# Designing a minibinder against a Streptosporangium PIN domain

The target is a PIN domain-containing protein from Streptosporangium, or possibly one domain of it. The site comprises an exposed strand, the acidic tail that follows it, and a neighbouring helix.

Target sequence: MEGDVKQALVLDVSVLTECARGDVGIINLIQQFDADRKPLIIPAMAVTGATVELGGDQDQLAVVSGLCRLDSANLTAVSDFKDGVEVGQVLIEVESCTTPWDAHAVTEALLHRCPILTTDYARWKGIVQDLSGGLTIVEIADLGE

Starting binder, 72 residues: MKKKRYLIIAFKDGRFLAFEVESEDGNFDEMTEEAKEELGDDFSLSVIKVKPKNTMKKLAELLDEALDLYLR

Structure prediction before any mutation:
Amino acid sequence: MEGDVKQALVLDVSVLTECARGDVGIINLIQQFDADRKPLIIPAMAVTGATVELGGDQDQLAVVSGLCRLDSANLTAVSDFKDGVEVGQVLIEVESCTTPWDAHAVTEALLHRCPILTTDYARWKGIVQDLSGGLTIVEIADLGE
Amino acid sequence: MKKKRYLIIAFKDGRFLAFEVESEDGNFDEMTEEAKEELGDDFSLSVIKVKPKNTMKKLAELLDEALDLYLR
Repeated sequence: MEGDVKQALVLDVSVLTECARGDVGIINLIQQFDADRKPLIIPAMAVTGATVELGGDQDQLAVVSGLCRLDSANLTAVSDFKDGVEVGQVLIEVESCTTPWDAHAVTEALLHRCPILTTDYARWKGIVQDLSGGLTIVEIADLGE
Repeated sequence: MKKKRYLIIAFKDGRFLAFEVESEDGNFDEMTEEAKEELGDDFSLSVIKVKPKNTMKKLAELLDEALDLYLR
């Protein structure tokens, strides 16, 4: 623990929804990250976006809740004026960033200087271009059967 | 004959693409074509052979190494 610093990852909406839908590969990878004590940053607005995409399904949202309770997980809020302005500024300045949940993920990734983990690079393609290389994306494709 | 299982991380310009592929005896031609289509030319590639029970551990380790190397 002491002196052992792991690179953090921001989980985007797609990671939350794939876990919620039962993608065993992504679930197992996240559990491995947690076992390794890798910091996992879950933007609160990504939970909002996942809720929308899952249609509020209670069983699927229970999985998202479980991810937020992992020992290495940190559910990060938009809790004060400054937080709200920062999310809004991303939506203004990054033309391809059209949802607040992606904007919140961007603010967290830039704040913590860490990558965004995704299963859907199309979500980030324009955003990365608009930010001129300041954002790193780790895309996990199909992890087998 | 059973196919072998491999983890691949391809990297270019701040984009990491991680995926698993099955191939007979280390034939990577199809894997290279896919990474080329997604990332174009001039990408870095890391490949490691895995077994089903240690795939996620090896992927997490390989990702940490790649991020440490390319993001420092």

All structures and binding effects described here are computed, not measured.

The binder pairs its second strand with target residues I137 to A141 and lays its second helix across target L29, F33 and V138. Substitutions are always in the binder. Each design is compared with the parent sequence, meaning the best so far.

## Strand and helix together

What does L17V+A18G+E20S+L59M do? L17 rests on target E139, A18 forms backbone hydrogen bonds with E139 and A141, E20 touches L143, and L59 meets L29 and L143.

Prediction: Affinity is expected to fall sharply, and no reliable pose emerges. Glycine may loosen the strand, but the four effects cannot be separated.

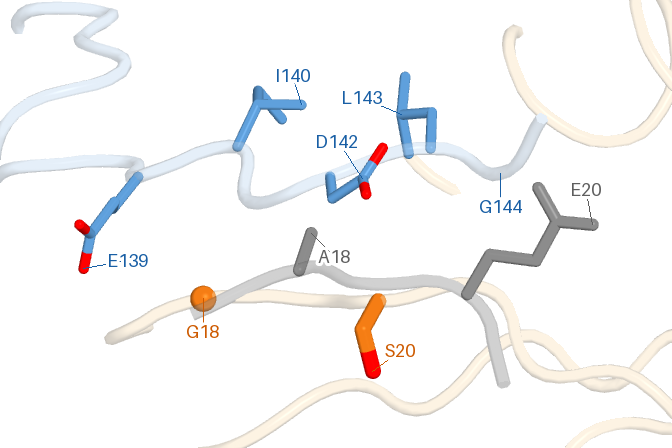
E20S and A18G, overlaid on the parent's pose near target E139, I140, D142 and L143, with old side chains gray, new ones orange and target residues blue. The close-ups each come from a single predicted structure, whose polar contacts are dashed; the text counts only contacts that most of the models share.

How does G14A+F16V+F19Y+A60R fare? G14 bonds to the backbone of target I137, while F16 bonds to I137 and E139 and covers T136 and V138. F19 grazes A141 to L143, and A60 touches F33.

Prediction: The modelled interface deteriorates, leaving the binder's placement uncertain. Valine offers less nonpolar surface and arginine brings charge toward an aromatic patch; either could contribute.

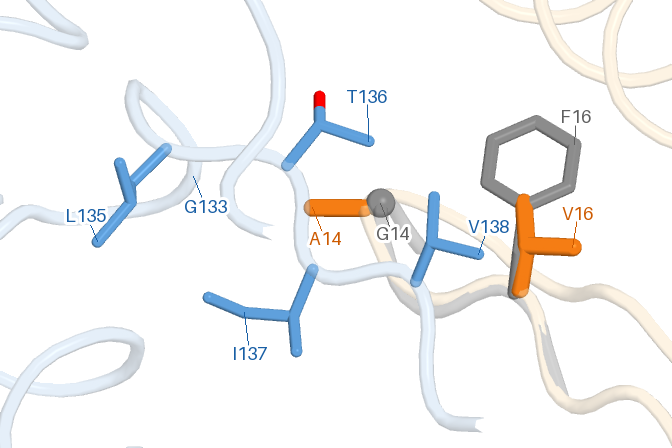
F16V and G14A near target G133 and L135 to V138.

What follows from M56H+K57Q+A60M+D64M? M56 lies against target N28, L29, Q32 and L143. K57 brushes Q32, A60 meets F33, and D64 forms salt bridges with K6 and K38.

Prediction: This design is predicted to diminish binding greatly and has no dependable pose. Methionine cannot replace aspartate's salt bridges, though crowding at 60 is also plausible.

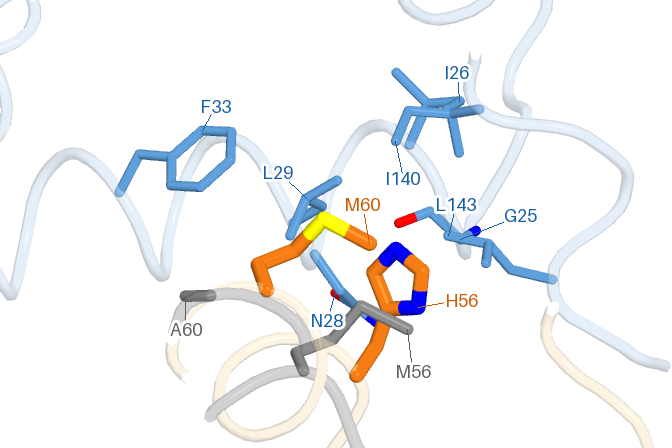
M56H and A60M, overlaid on the parent's pose near target N28, L29, F33 and L143.

What about R15K+L17A+M56F+K57Q? R15 lies on target Y121 and forms a salt bridge with E139, which L17 also touches. M56 and K57 face the target helix around Q32.

Prediction: A large reduction in affinity is expected, with the complex poorly defined. Both side chains that meet E139 change and a rigid ring enters at 56, so several causes are possible.

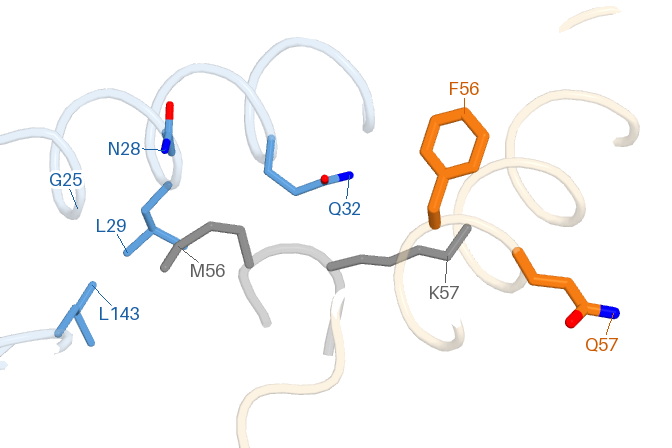
M56F and K57Q, overlaid on the parent's pose near target N28, L29, Q32 and L143.

## The paired strand and its surroundings

What happens with A18P alone? The alanine's backbone bonds to target E139 and A141.

Prediction: The modelled interface deteriorates severely, and no trustworthy pose remains. Proline lacks an amide hydrogen and fits strands poorly, so it probably interrupts the pairing.

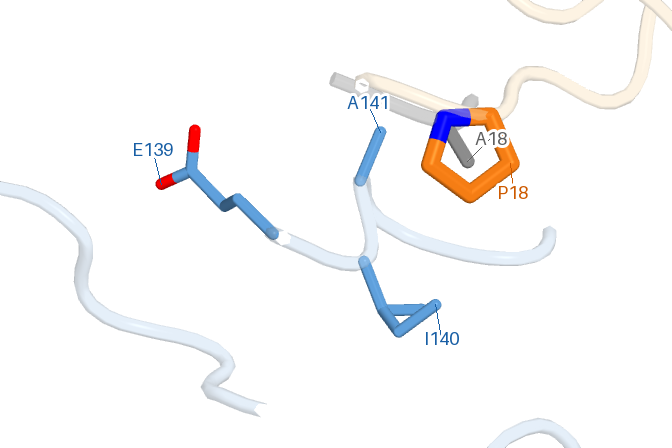
A18P beside target E139, I140 and A141.

How does R15K behave by itself? The arginine contacts target Y121 and E139.

Prediction: It is predicted to diminish binding strongly, leaving the docking unresolved. Lysine keeps the charge, which suggests that arginine's reach and flat guanidinium group matter for meeting both a ring and a carboxylate.

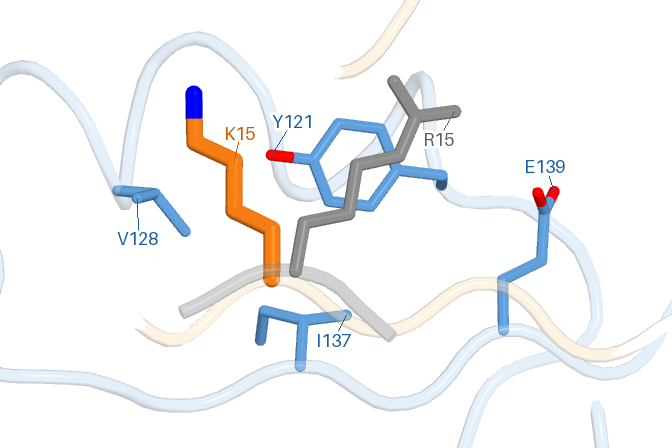
R15K near target Y121, V128, I137 and E139.

What is the effect of G14S+F16L+A18E+L63M? The first three positions supply backbone bonds to the target strand. F16 also covers target T136 and V138, and L63 touches F33 and V138.

Prediction: Affinity is expected to drop steeply, and the model cannot place the binder reliably. Altered packing around V138, or a new acid near the acidic tail, might be responsible.

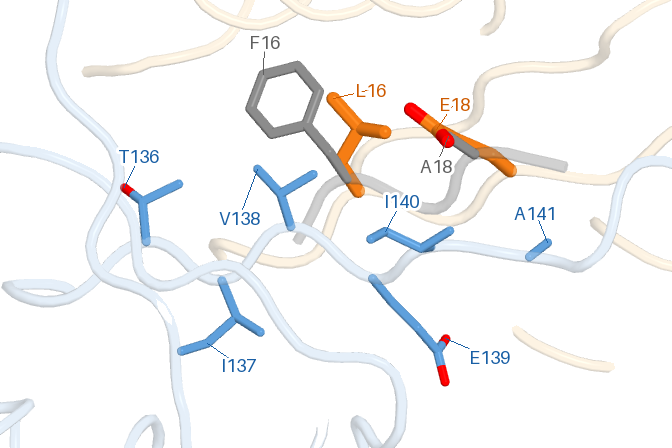
F16L and A18E along target T136 to A141.

How does R15W+F16Y+M56W+D64W compare? R15 and D64 form salt bridges with target E139 and with K6 and K38, respectively. F16 covers T136 and V138, while M56 sits among N28, L29, Q32 and L143.

Prediction: The modelled interface deteriorates greatly, with no clear binding mode. The tryptophans add bulk and remove charged partners, although no single substitution can be blamed.

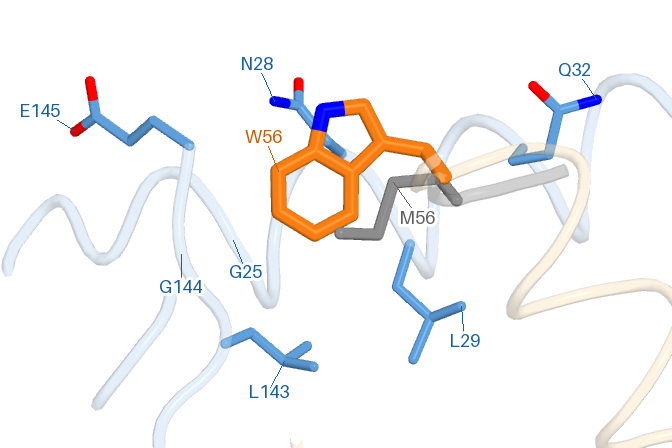
M56W near target N28, L29, Q32 and L143 to E145.

What does F19Y do on its own? The phenylalanine only skims target A141, D142 and L143.

Prediction: It is predicted to boost binding, and this design becomes the parent sequence. Y19 now rests against A141. A hydroxyl may suit this polar edge, though no new hydrogen bond appears. The earlier loss in the design containing F19Y therefore probably arose from its companions.

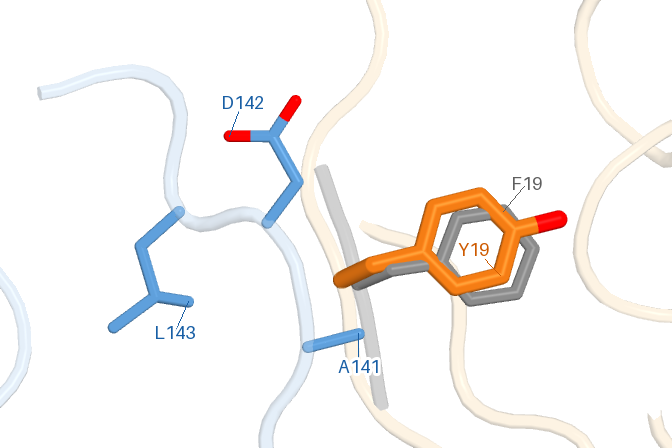
F19Y beside target A141, D142 and L143.

With Y19 in place, what does L17G do? The leucine lies against target E139.

Prediction: The substitution is expected to reduce affinity markedly, and the pose becomes unreliable. Glycine removes the side chain and adds flexibility amid the paired strand, probably costing both packing and order.

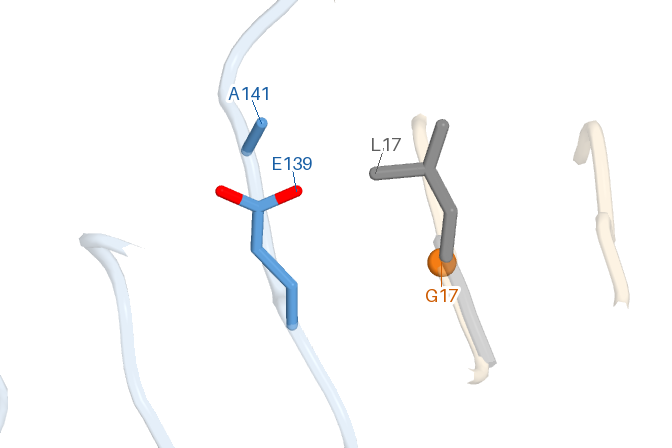
L17G near target E139 and A141.

What comes of R5Q+R15F+F16S+A18W? R5 just reaches target G144, and R15 meets Y121 and E139. F16 covers T136 and V138 and, like A18, bonds to the target backbone.

Prediction: Binding is predicted to diminish drastically, with no convincing pose. Losing R15 could be enough, judging from R15K, but serine also strips away the nonpolar surface at 16.

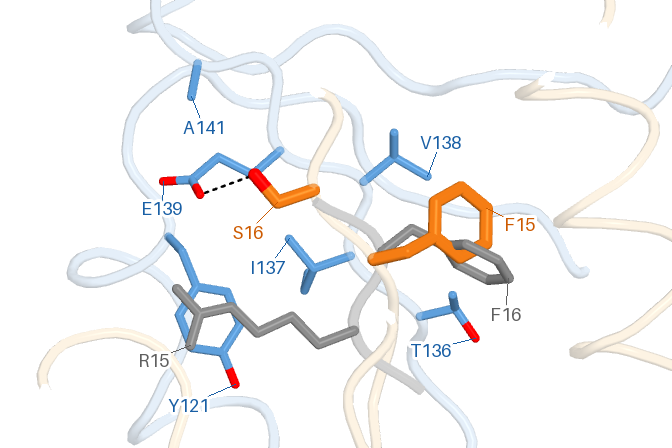
F16S and R15F near target Y121 and T136 to E139.

## The binder's C-terminal helix

How does L71I fare? In the parent sequence, L71 touches target Q7 and P115.

Prediction: The modelled interface deteriorates. I71 keeps Q7 but loses P115, perhaps because branching closer to the backbone changes how the side chain reaches out from the helix.

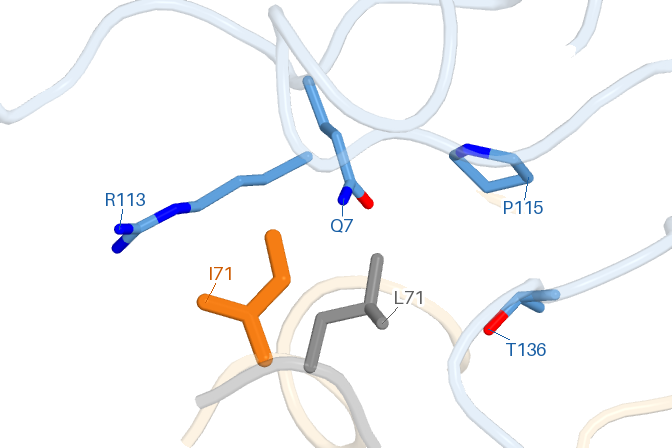
L71I near target Q7, R113, P115 and T136.

And Y70L, one position earlier? The tyrosine leans on target T136.

Prediction: A major loss of affinity is expected, and the binder's position becomes doubtful. One contact hardly explains so large an effect; the ring may also support the binder's own fold.

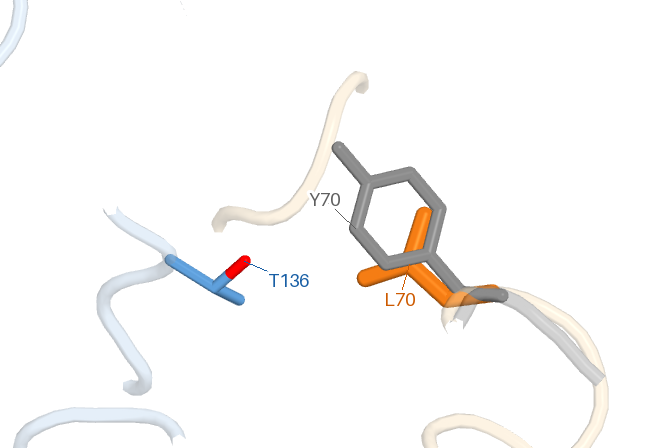
Y70L beside target T136.

## The target's tail and the strand's flanks

What does E20A do? E20 touches target L143 and hydrogen-bonds to the backbones of D142 and G144, the former through its own backbone.

Prediction: It is predicted to boost binding greatly and is carried into the parent sequence. A20 retains the D142 and L143 contacts but loses the G144 bond. Binder R5 gains a salt bridge with target E145 and a hydrogen bond to the L143 backbone, and binder M56 now touches E145. Removing a negative charge plausibly lets the acidic tail settle closer.

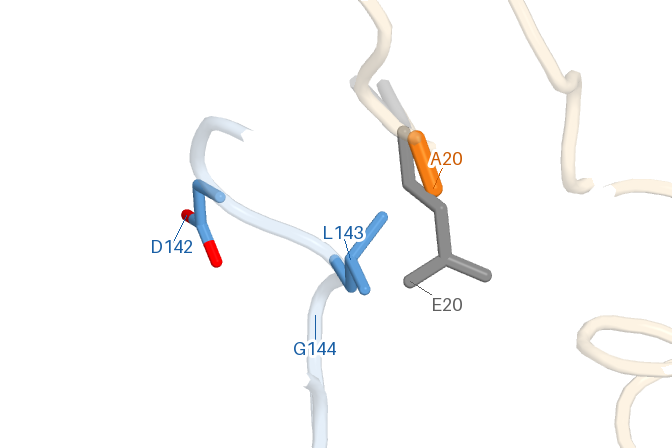
E20A beside target D142, L143 and G144.

What results from A18L+M56A+L59A+D64E? A18 pairs with target E139 and A141. M56 now touches G25, N28, L29, Q32, L143 and E145, L59 meets L29 and L143, and D64 bridges to K6 and K38.

Prediction: The combination is expected to enhance affinity, and all four substitutions join the parent sequence. L18 keeps the backbone bonds and adds packing on target I140. A56 retains only N28, A59 hardly reaches L29, and E64 keeps the salt bridge with K38 alone.

Elsewhere, binder R5 moves its hydrogen bond from target L143 to G144, binder T55 bonds to E145, and binder L67 loses P115 and V138. Leucine may fill space beside I140 while the alanines make room for the tail, but no substitution can be credited individually.

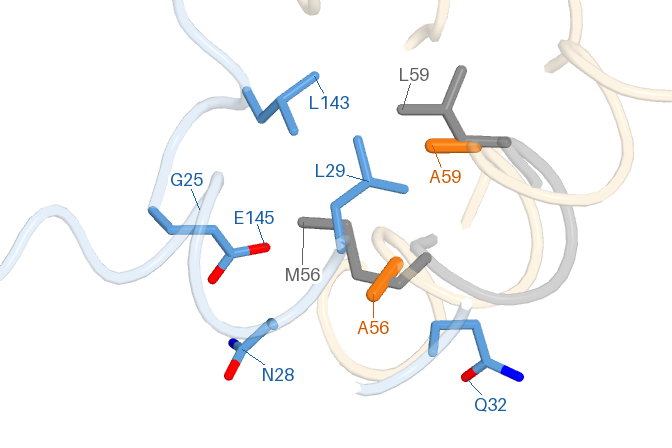
M56A and L59A near target N28, L29, Q32, L143 and E145.

What does G14H do? The glycine, in the loop before the strand, bonds to the backbone of target I137.

Prediction: Affinity is expected to stay about the same, so the parent sequence is retained. H14 keeps the I137 bond, touches target G133 and hydrogen-bonds to its backbone. These added contacts bring no evident gain, possibly because they are exposed to water.

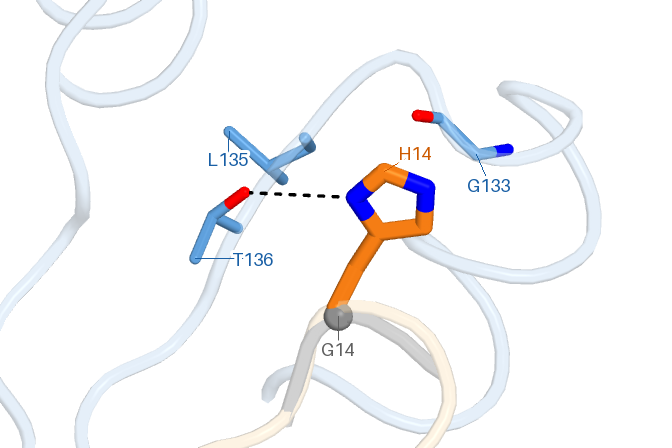
G14H near target G133, L135 and T136.

## What the target asks of a binder

The best design is A18L+F19Y+E20A+M56A+L59A+D64E, which is expected to bind much more strongly than the starting binder and has a confidently modelled interface.

Final sequence: MKKKRYLIIAFKDGRFLLYAVESEDGNFDEMTEEAKEELGDDFSLSVIKVKPKNTAKKAAELLEEALDLYLR

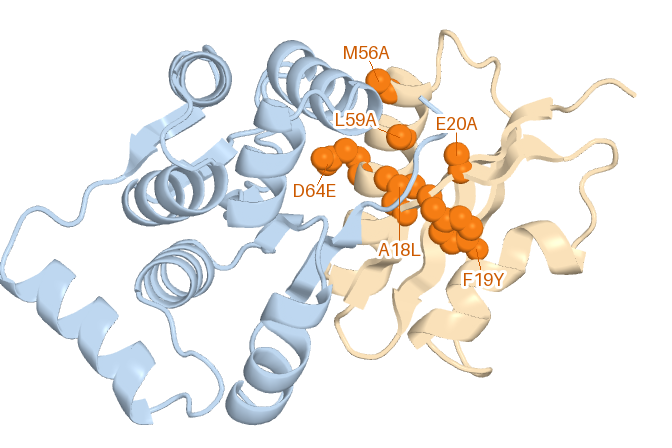
The final complex, with the target pale blue, the binder pale orange and side chains that differ from the start as orange spheres.

The predictions favor an unbroken strand, with binder positions 14, 16, 18 and 20 bonding to the target backbone from I137 to D142. Along it, they favor R15 against target Y121 and E139, L17 on E139, and Y19 on A141. Nonpolar F16 and L18 cover target V138 and I140, though neither preference is tested alone. Near the acidic tail, the models prefer small, uncharged A20, with binder R5 and T55 meeting target E145.

On the helix, the favored design places A60 and L63 against target F33 and E64 against K38. It accommodates alanines at 56 and 59 within the tested combination, and retains Y70 and L71.

The predictions argue against proline at 18, glycine at 17 and an acid at 20. They also disfavor the seemingly mild substitutions R15K, Y70L and L71I, where side-chain shape appears to matter even when charge or hydrophobic character is preserved.